# Editing a minibinder against a DUF6841 protein

The target is a DUF6841 domain-containing protein from Paracoccaceae, possibly a single domain of it.

Target sequence: MAREIETFIEGYRKSLGEGDIESVVAAYRLPLPVIRPDRTVMVTEARVLHAEITKIIDTYRWAGMRTIAIGGLRIDGFDPGMHMVSLTWRPLNEIGEEVAAVDVTYAVRRTMGGARIAAVVAHNEERRRDPLISAWYHQLTSQVAEARRGKT

Starting binder, a 66-residue minibinder: PDPVLEEIFRRGGASEEQQRRIREEVSKNPALREALAQALSNVEKFGLPDSKLKEYIKLFLEVVAQ

All structures and binding effects here are model predictions, not experimental findings.

## The binder's third helix

The first mutant was Ala39Asp + Phe46Trp + Lys52Gln. In the starting binder, Ala39 and Phe46 rested on target Trp136 and Leu132, while Lys52, in helix 4, formed a salt bridge with target Asp130. The predicted call: far worse. The binder could not be placed reliably. Burying aspartate against a tryptophan may be costly, but no edit was isolated.

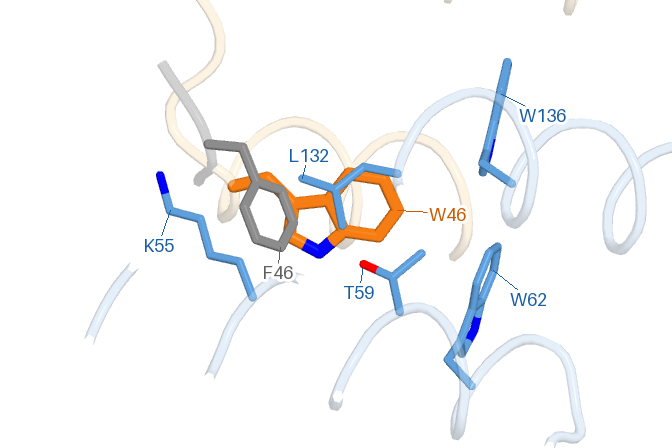
Phe46Trp near target Trp62, Leu132 and Trp136, with the old side chain gray, the new one orange and target residues blue. The close-ups each come from a single predicted structure, whose polar contacts are dashed; a bond that most other predictions lack is treated as absent in the text.

Phe46Leu changed only the ring lying on target Leu132. By the model's reckoning, this mutant was a far weaker binder than the starting design. Its placement was uncertain, suggesting that hydrophobicity alone could not replace phenylalanine's shape.

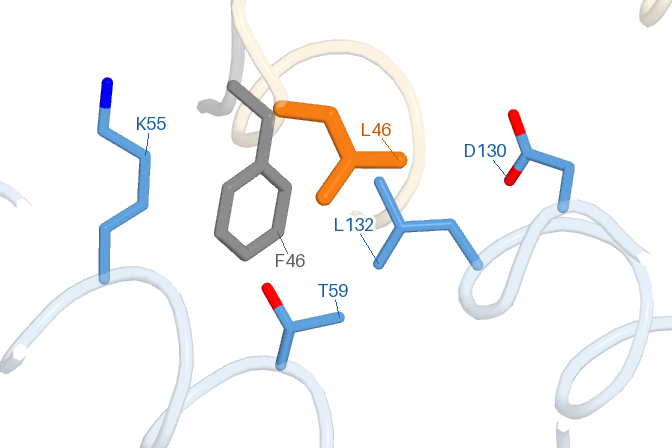
Phe46Leu, overlaid on the earlier pose, near target Thr59 and Leu132.

Ala35Glu + Phe46Tyr altered that ring again, along with an alanine whose backbone hydrogen-bonded to target Trp136. Predicted binding went down sharply. No dependable pose emerged. Both edits added polar atoms near hydrophobic surface, so either could have interfered.

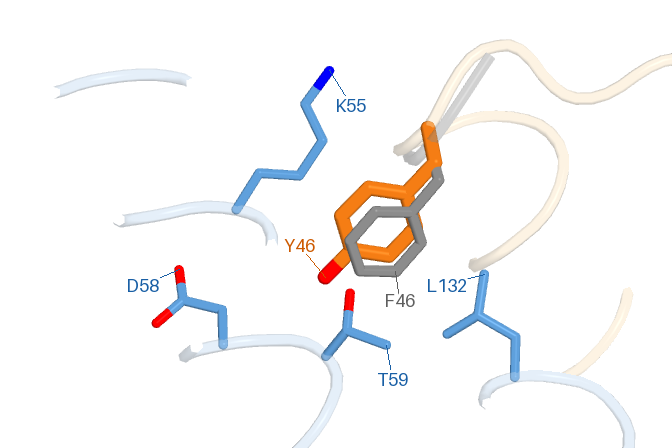
Phe46Tyr, overlaid on the earlier pose, near target Asp58, Thr59 and Leu132.

## The fourth helix and the C-terminus

Leu59Trp + Val64Glu replaced a leucine lying against target Tyr137 and a valine making a backbone hydrogen bond to target Arg148. This binder was predicted to engage the target far less tightly than the starting design. Its position was unresolved; the bulky tryptophan may have crowded the helices.

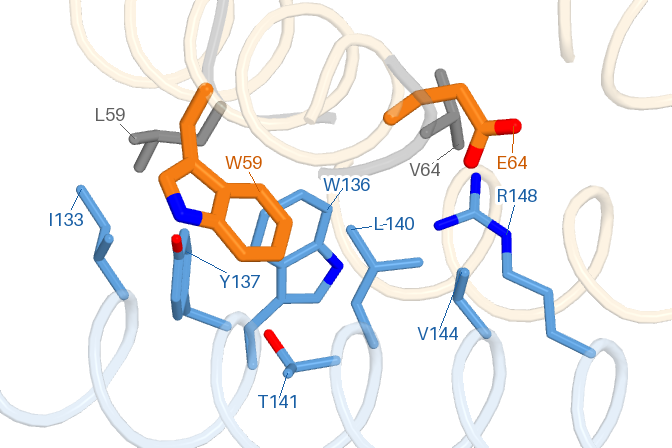
Leu59Trp + Val64Glu, overlaid on the earlier pose, near target Tyr137 and Arg148.

Lys52Ile + Leu59Tyr changed the binder's partners for target Asp130 and Tyr137. The model flagged a large affinity loss and could not settle on a complex. Both aromatics at position 59 had fared badly, hinting at limited room, though neither was tried alone.

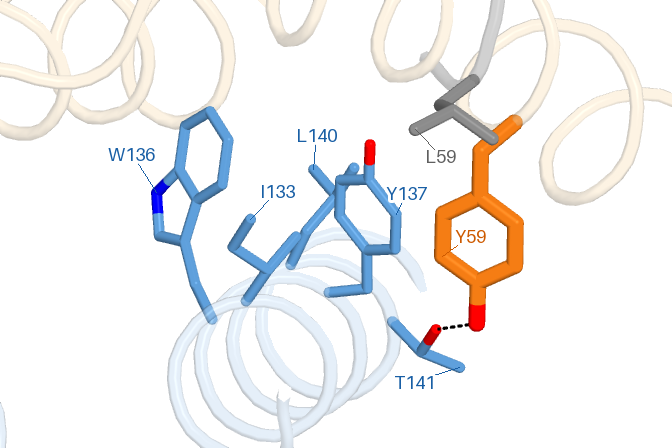
Leu59Tyr near target Trp136, Tyr137 and Leu140.

Next came Gln38Lys + Val63Ile + Gln66Phe. Gln38, in helix 3, touched target Trp62 and Trp136; Val63 sat among target Tyr137, Leu140 and Val144; terminal Gln66 made a backbone hydrogen bond to target Arg148. Predicted association was disfavored relative to the starting design. With no trustworthy pose, the cause remained unclear.

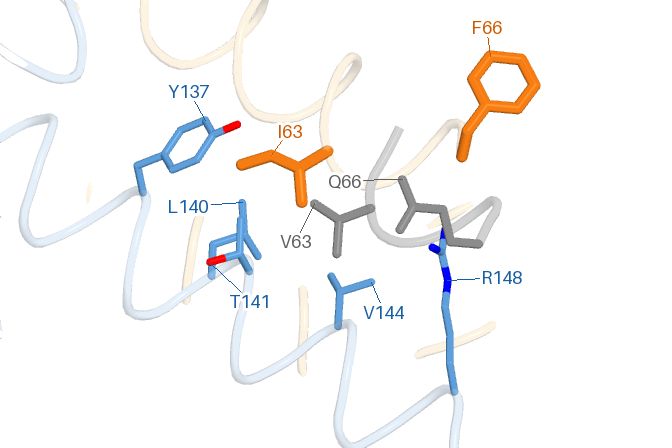
Val63Ile + Gln66Phe near target Tyr137, Leu140, Val144 and Arg148.

## Around target Asp130 and Arg127

Lys52Glu reversed the charge of the lysine paired with target Asp130. The predicted call: better, making this the best design so far. Glu52 lay near the like-charged Asp130 but packed against target Leu132 and Trp136. Elsewhere, binder Asn29 reached target Ala147, and binder Leu32 traded target Gln143 for Val144 and Ala147. The shifted packing may have outweighed the repulsion; the original salt bridge appeared dispensable.

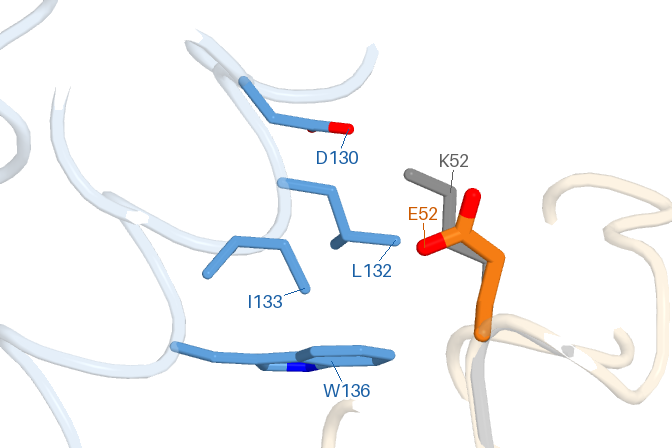
Lys52Glu near target Asp130, Leu132 and Trp136, with the old binder overlaid on the new pose.

With Glu52 carried forward, Glu62Met replaced a helix 4 glutamate that formed a salt bridge with target Arg127. By the model's reckoning, it bound far more weakly than the best design so far. Met62 lay against target Tyr137, apparently a poor exchange for the charge pair, and the binder's contacts with target Val144 and Ala147 were partly lost.

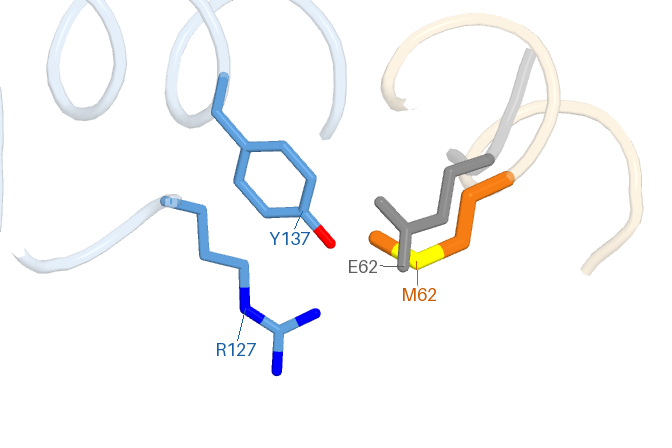
Glu62Met near target Arg127 and Tyr137.

Glu52Phe + Tyr56Ile changed the glutamate beside target Asp130 and a helix 4 tyrosine covering target Trp136 and Leu140. Predicted binding dropped steeply. The model found no convincing arrangement. Isoleucine may have covered too little surface, or phenylalanine may have suited the nearby aspartate poorly.

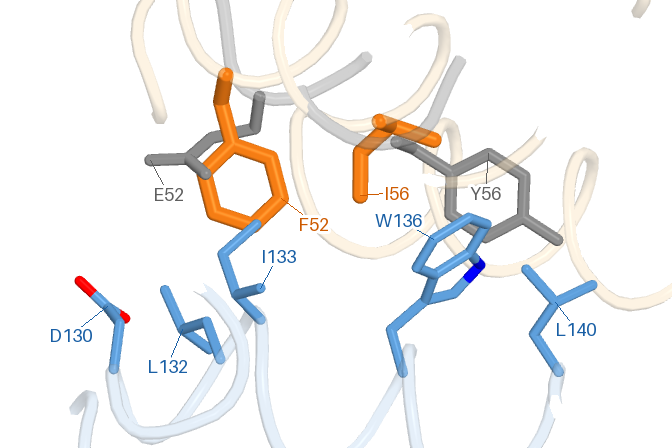
Glu52Phe + Tyr56Ile near target Asp130, Trp136 and Leu140.

Lys45Arg + Leu48Arg + Tyr56Met changed that tyrosine again, plus Lys45, which grazed target Trp62, and loop residue Leu48, which rested on target Leu132. This mutant was predicted to engage less tightly than the best design so far. Arg45 remained peripheral, and Arg48 gained a salt bridge to target Asp130. Met56 touched target Ile133 and Trp136 but not Leu140, so the new charge pair may not have repaid the lost packing.

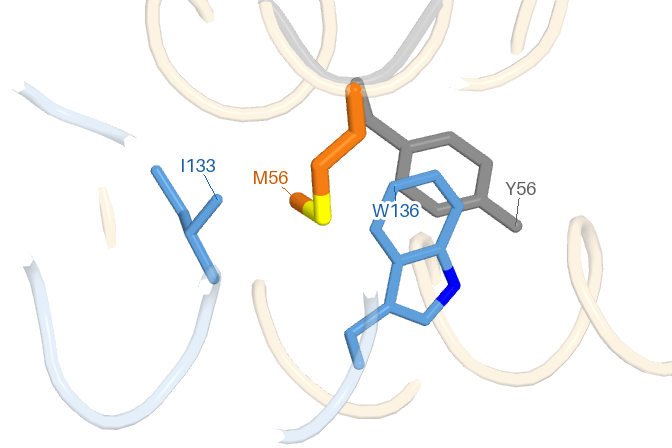
Tyr56Met near target Ile133 and Trp136, with the old binder overlaid on the new pose.

## Target Trp136 and the surrounding surface

Ala39Val enlarged the alanine facing target Trp136. The model flagged a large affinity loss. Val39 still touched the ring, but binder Val43 lost its contact there, as though the branched side chain held the helix away.

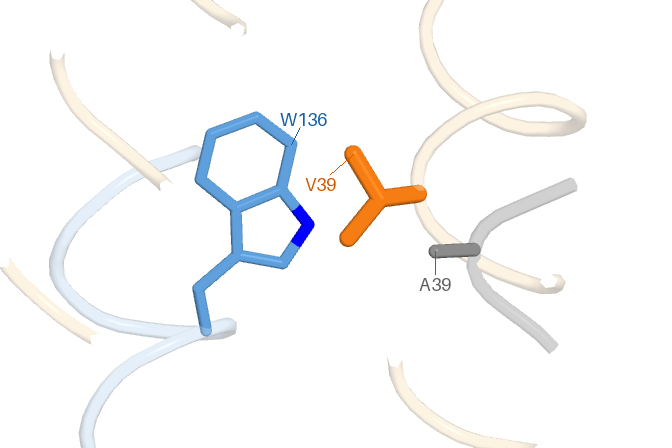
Ala39Val beside target Trp136.

Glu62Leu again replaced the partner of target Arg127. Predicted association was strongly disfavored relative to the best design so far. Leu62 only brushed target Tyr137. Two different hydrophobic replacements had each cost heavily, pointing to the salt bridge as important.

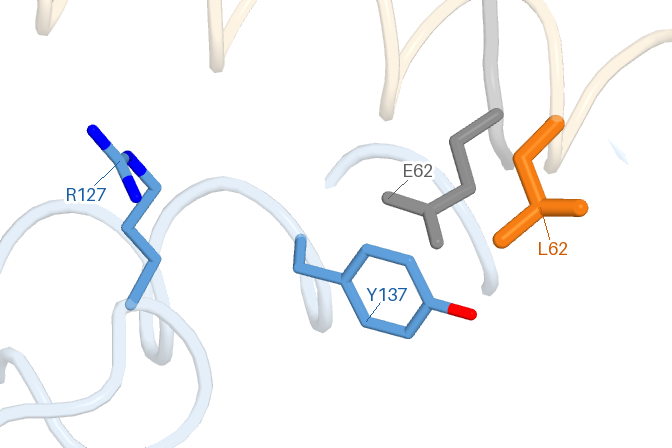
Glu62Leu near target Arg127 and Tyr137.

Gln38Pro replaced a glutamine that, in the Glu52 design, hydrogen-bonded to target Gln143. The predicted call: far worse. The binding mode became uncertain. Proline lacks the backbone NH that a helix needs, so it probably distorted helix 3.

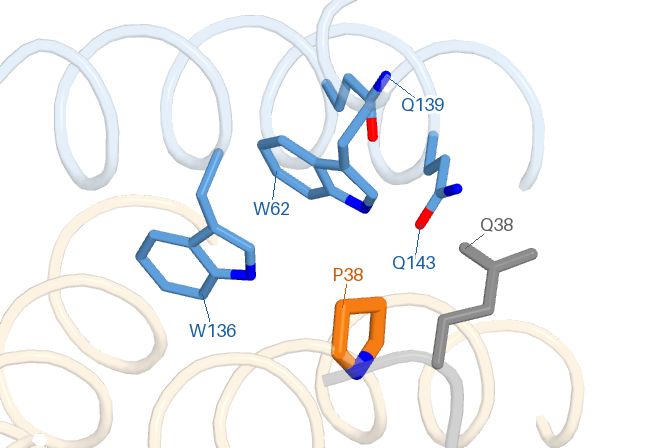
Gln38Pro near target Trp62, Trp136 and Gln143.

Glu16Pro + Glu44Lys + Glu52Tyr combined two positions lacking steady target contact, in helices 2 and 3, with the glutamate beside target Asp130. By the model's reckoning, this was a stronger binder than the best design so far, and all three edits were kept. Tyr52 hydrogen-bonded to Asp130 and packed against it and target Leu132, Ile133 and Trp136, while Pro16 and Lys44 stayed off the interface. A ring with a hydroxyl plausibly suited this hydrophobic patch with its acidic edge, although the edit was not isolated.

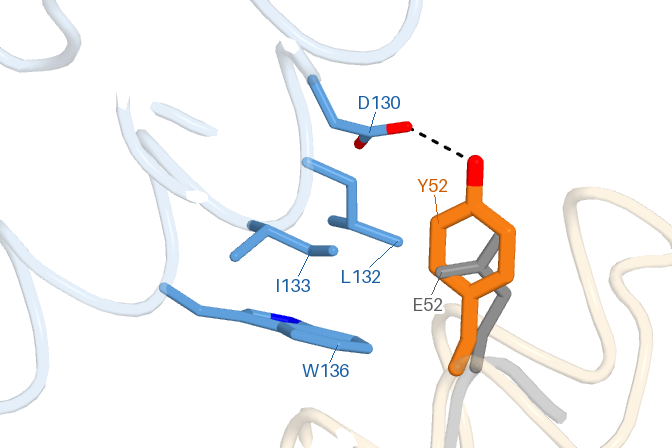
Glu52Tyr near target Asp130, Leu132, Ile133 and Trp136.

## The binder's loops and central packing

Asn29Ala + Ala39Asn + Leu48Gly was built on the Tyr52 design. Loop residue Asn29 lay against target Ala147, Ala39 faced target Trp136, and Leu48 just reached target Leu132. Predicted binding fell sharply. Ala29 only skimmed target Ala147 and Lys151, and Gly48 made no lasting contact. Asn39 still met Trp136, but binder Asn42 lost its hydrogen bond to that residue. Thinner loop packing and crowding at position 39 could both have contributed.

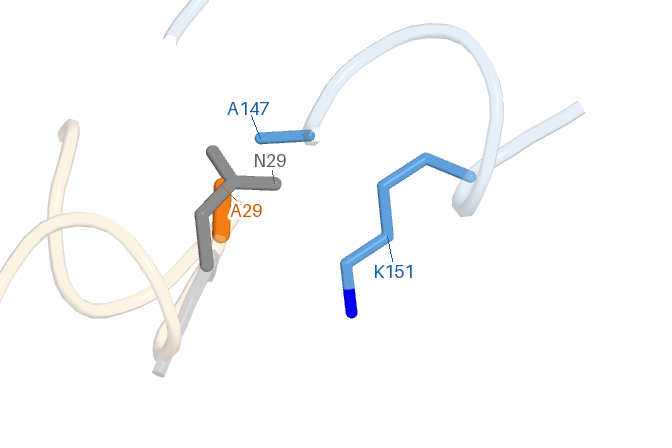
Asn29Ala near target Ala147 and Lys151.

Phe60Tyr + Val63Glu altered two helix 4 residues on target Leu140; Val63 also touched target Tyr137 and Val144. This mutant was predicted to engage far less tightly than the best design so far. Tyr60 stayed on Leu140, while Glu63 lay against target Leu140, Thr141 and Val144. A charge in this largely hydrophobic site was a likely liability, though the added hydroxyl could also have mattered.

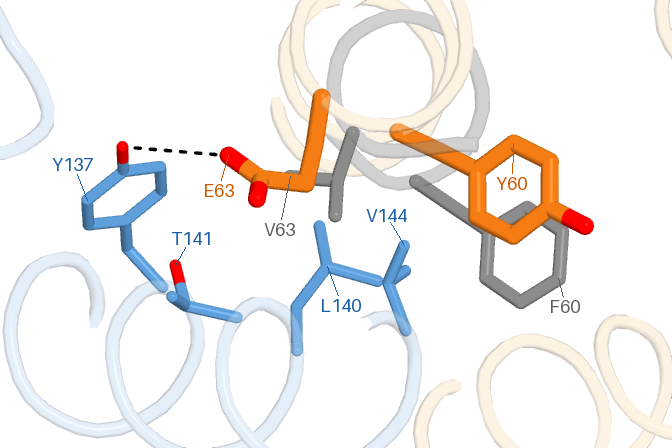
Phe60Tyr + Val63Glu near target Tyr137, Leu140, Thr141 and Val144.

Ala39Trp put a large ring where alanine met target Trp136. The model flagged a large affinity loss. The tryptophans touched, but binder Asn29, Leu32 and Asn42 lost contacts with target Ala147, Gln143 and Trp62, respectively. As with valine, added bulk seemed to unseat neighboring residues.

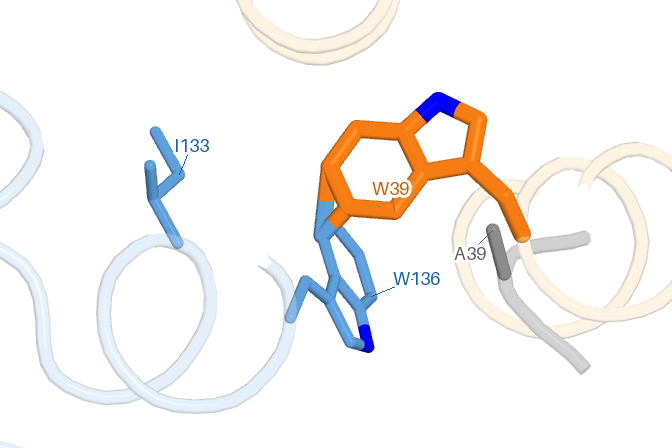
Ala39Trp near target Ile133 and Trp136.

Asn29Tyr + Ile57Val changed the loop residue on target Ala147 and a helix 4 residue without steady target contact. Predicted association was favored over the best design so far, and both edits were kept. Tyr29 spread across target Ala147, Arg148 and Lys151, and binder Leu32 regained Ala147. The ring plausibly suited the long aliphatic stems of arginine and lysine. Val57 stayed off the interface, but an indirect contribution could not be excluded.

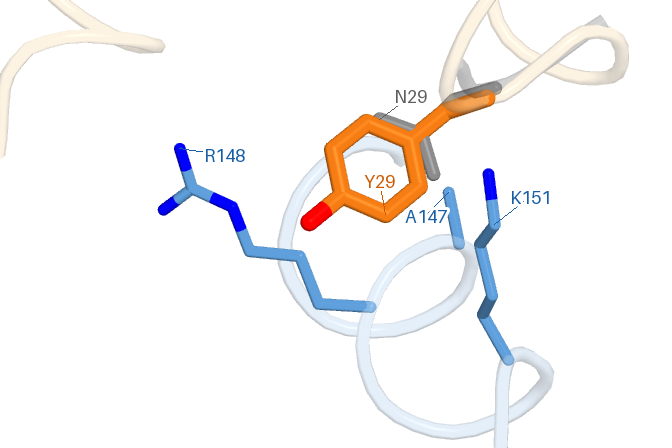
Asn29Tyr near target Ala147, Arg148 and Lys151.

## What this target wants from a binder

That last mutant was the best overall, predicted to bind far better than the starting design and with a confidently modelled interface. It carried Glu16Pro + Asn29Tyr + Glu44Lys + Lys52Tyr + Ile57Val.

Final binder: PDPVLEEIFRRGGASPEQQRRIREEVSKYPALREALAQALSNVKKFGLPDSYLKEYVKLFLEVVAQ

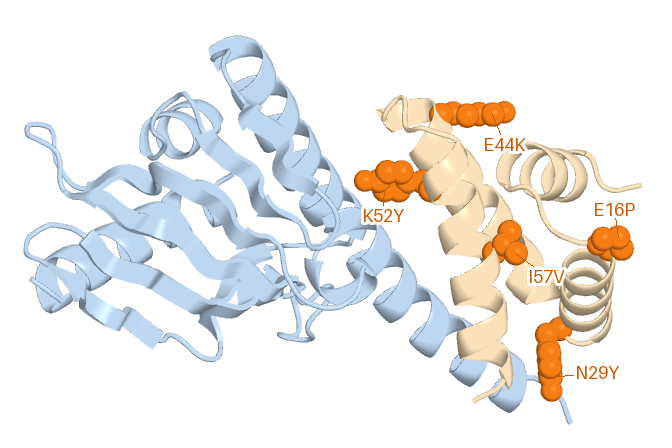
The final complex, with the target pale blue, the binder pale orange and side chains that differ from the start as orange spheres.

The predictions favored close, mostly hydrophobic packing along the target helix from Leu132 to Arg148. Around target Trp136, they favored a small residue at binder position 39, supported by Asn42, Val43 and aromatic Tyr56. Binder Leu59, Phe60, Val63 and Leu32 continued the packing toward target Leu140 and Val144, although their individual requirements were not isolated.

At the edges, the predictions favored an acidic residue at binder position 62 for target Arg127, and phenylalanine at 46, as tested in the starting design. The best designs also placed tyrosine at 52, where it could both pack and hydrogen-bond to target Asp130, and the very best added tyrosine at 29 beside target Ala147.

The predictions argued against bulk at binder position 39, proline at 38, leucine at 46 and hydrophobic replacements at 62. Less certainly, they disfavored losing the ring at 56, aromatics at 59 and a charge at 63.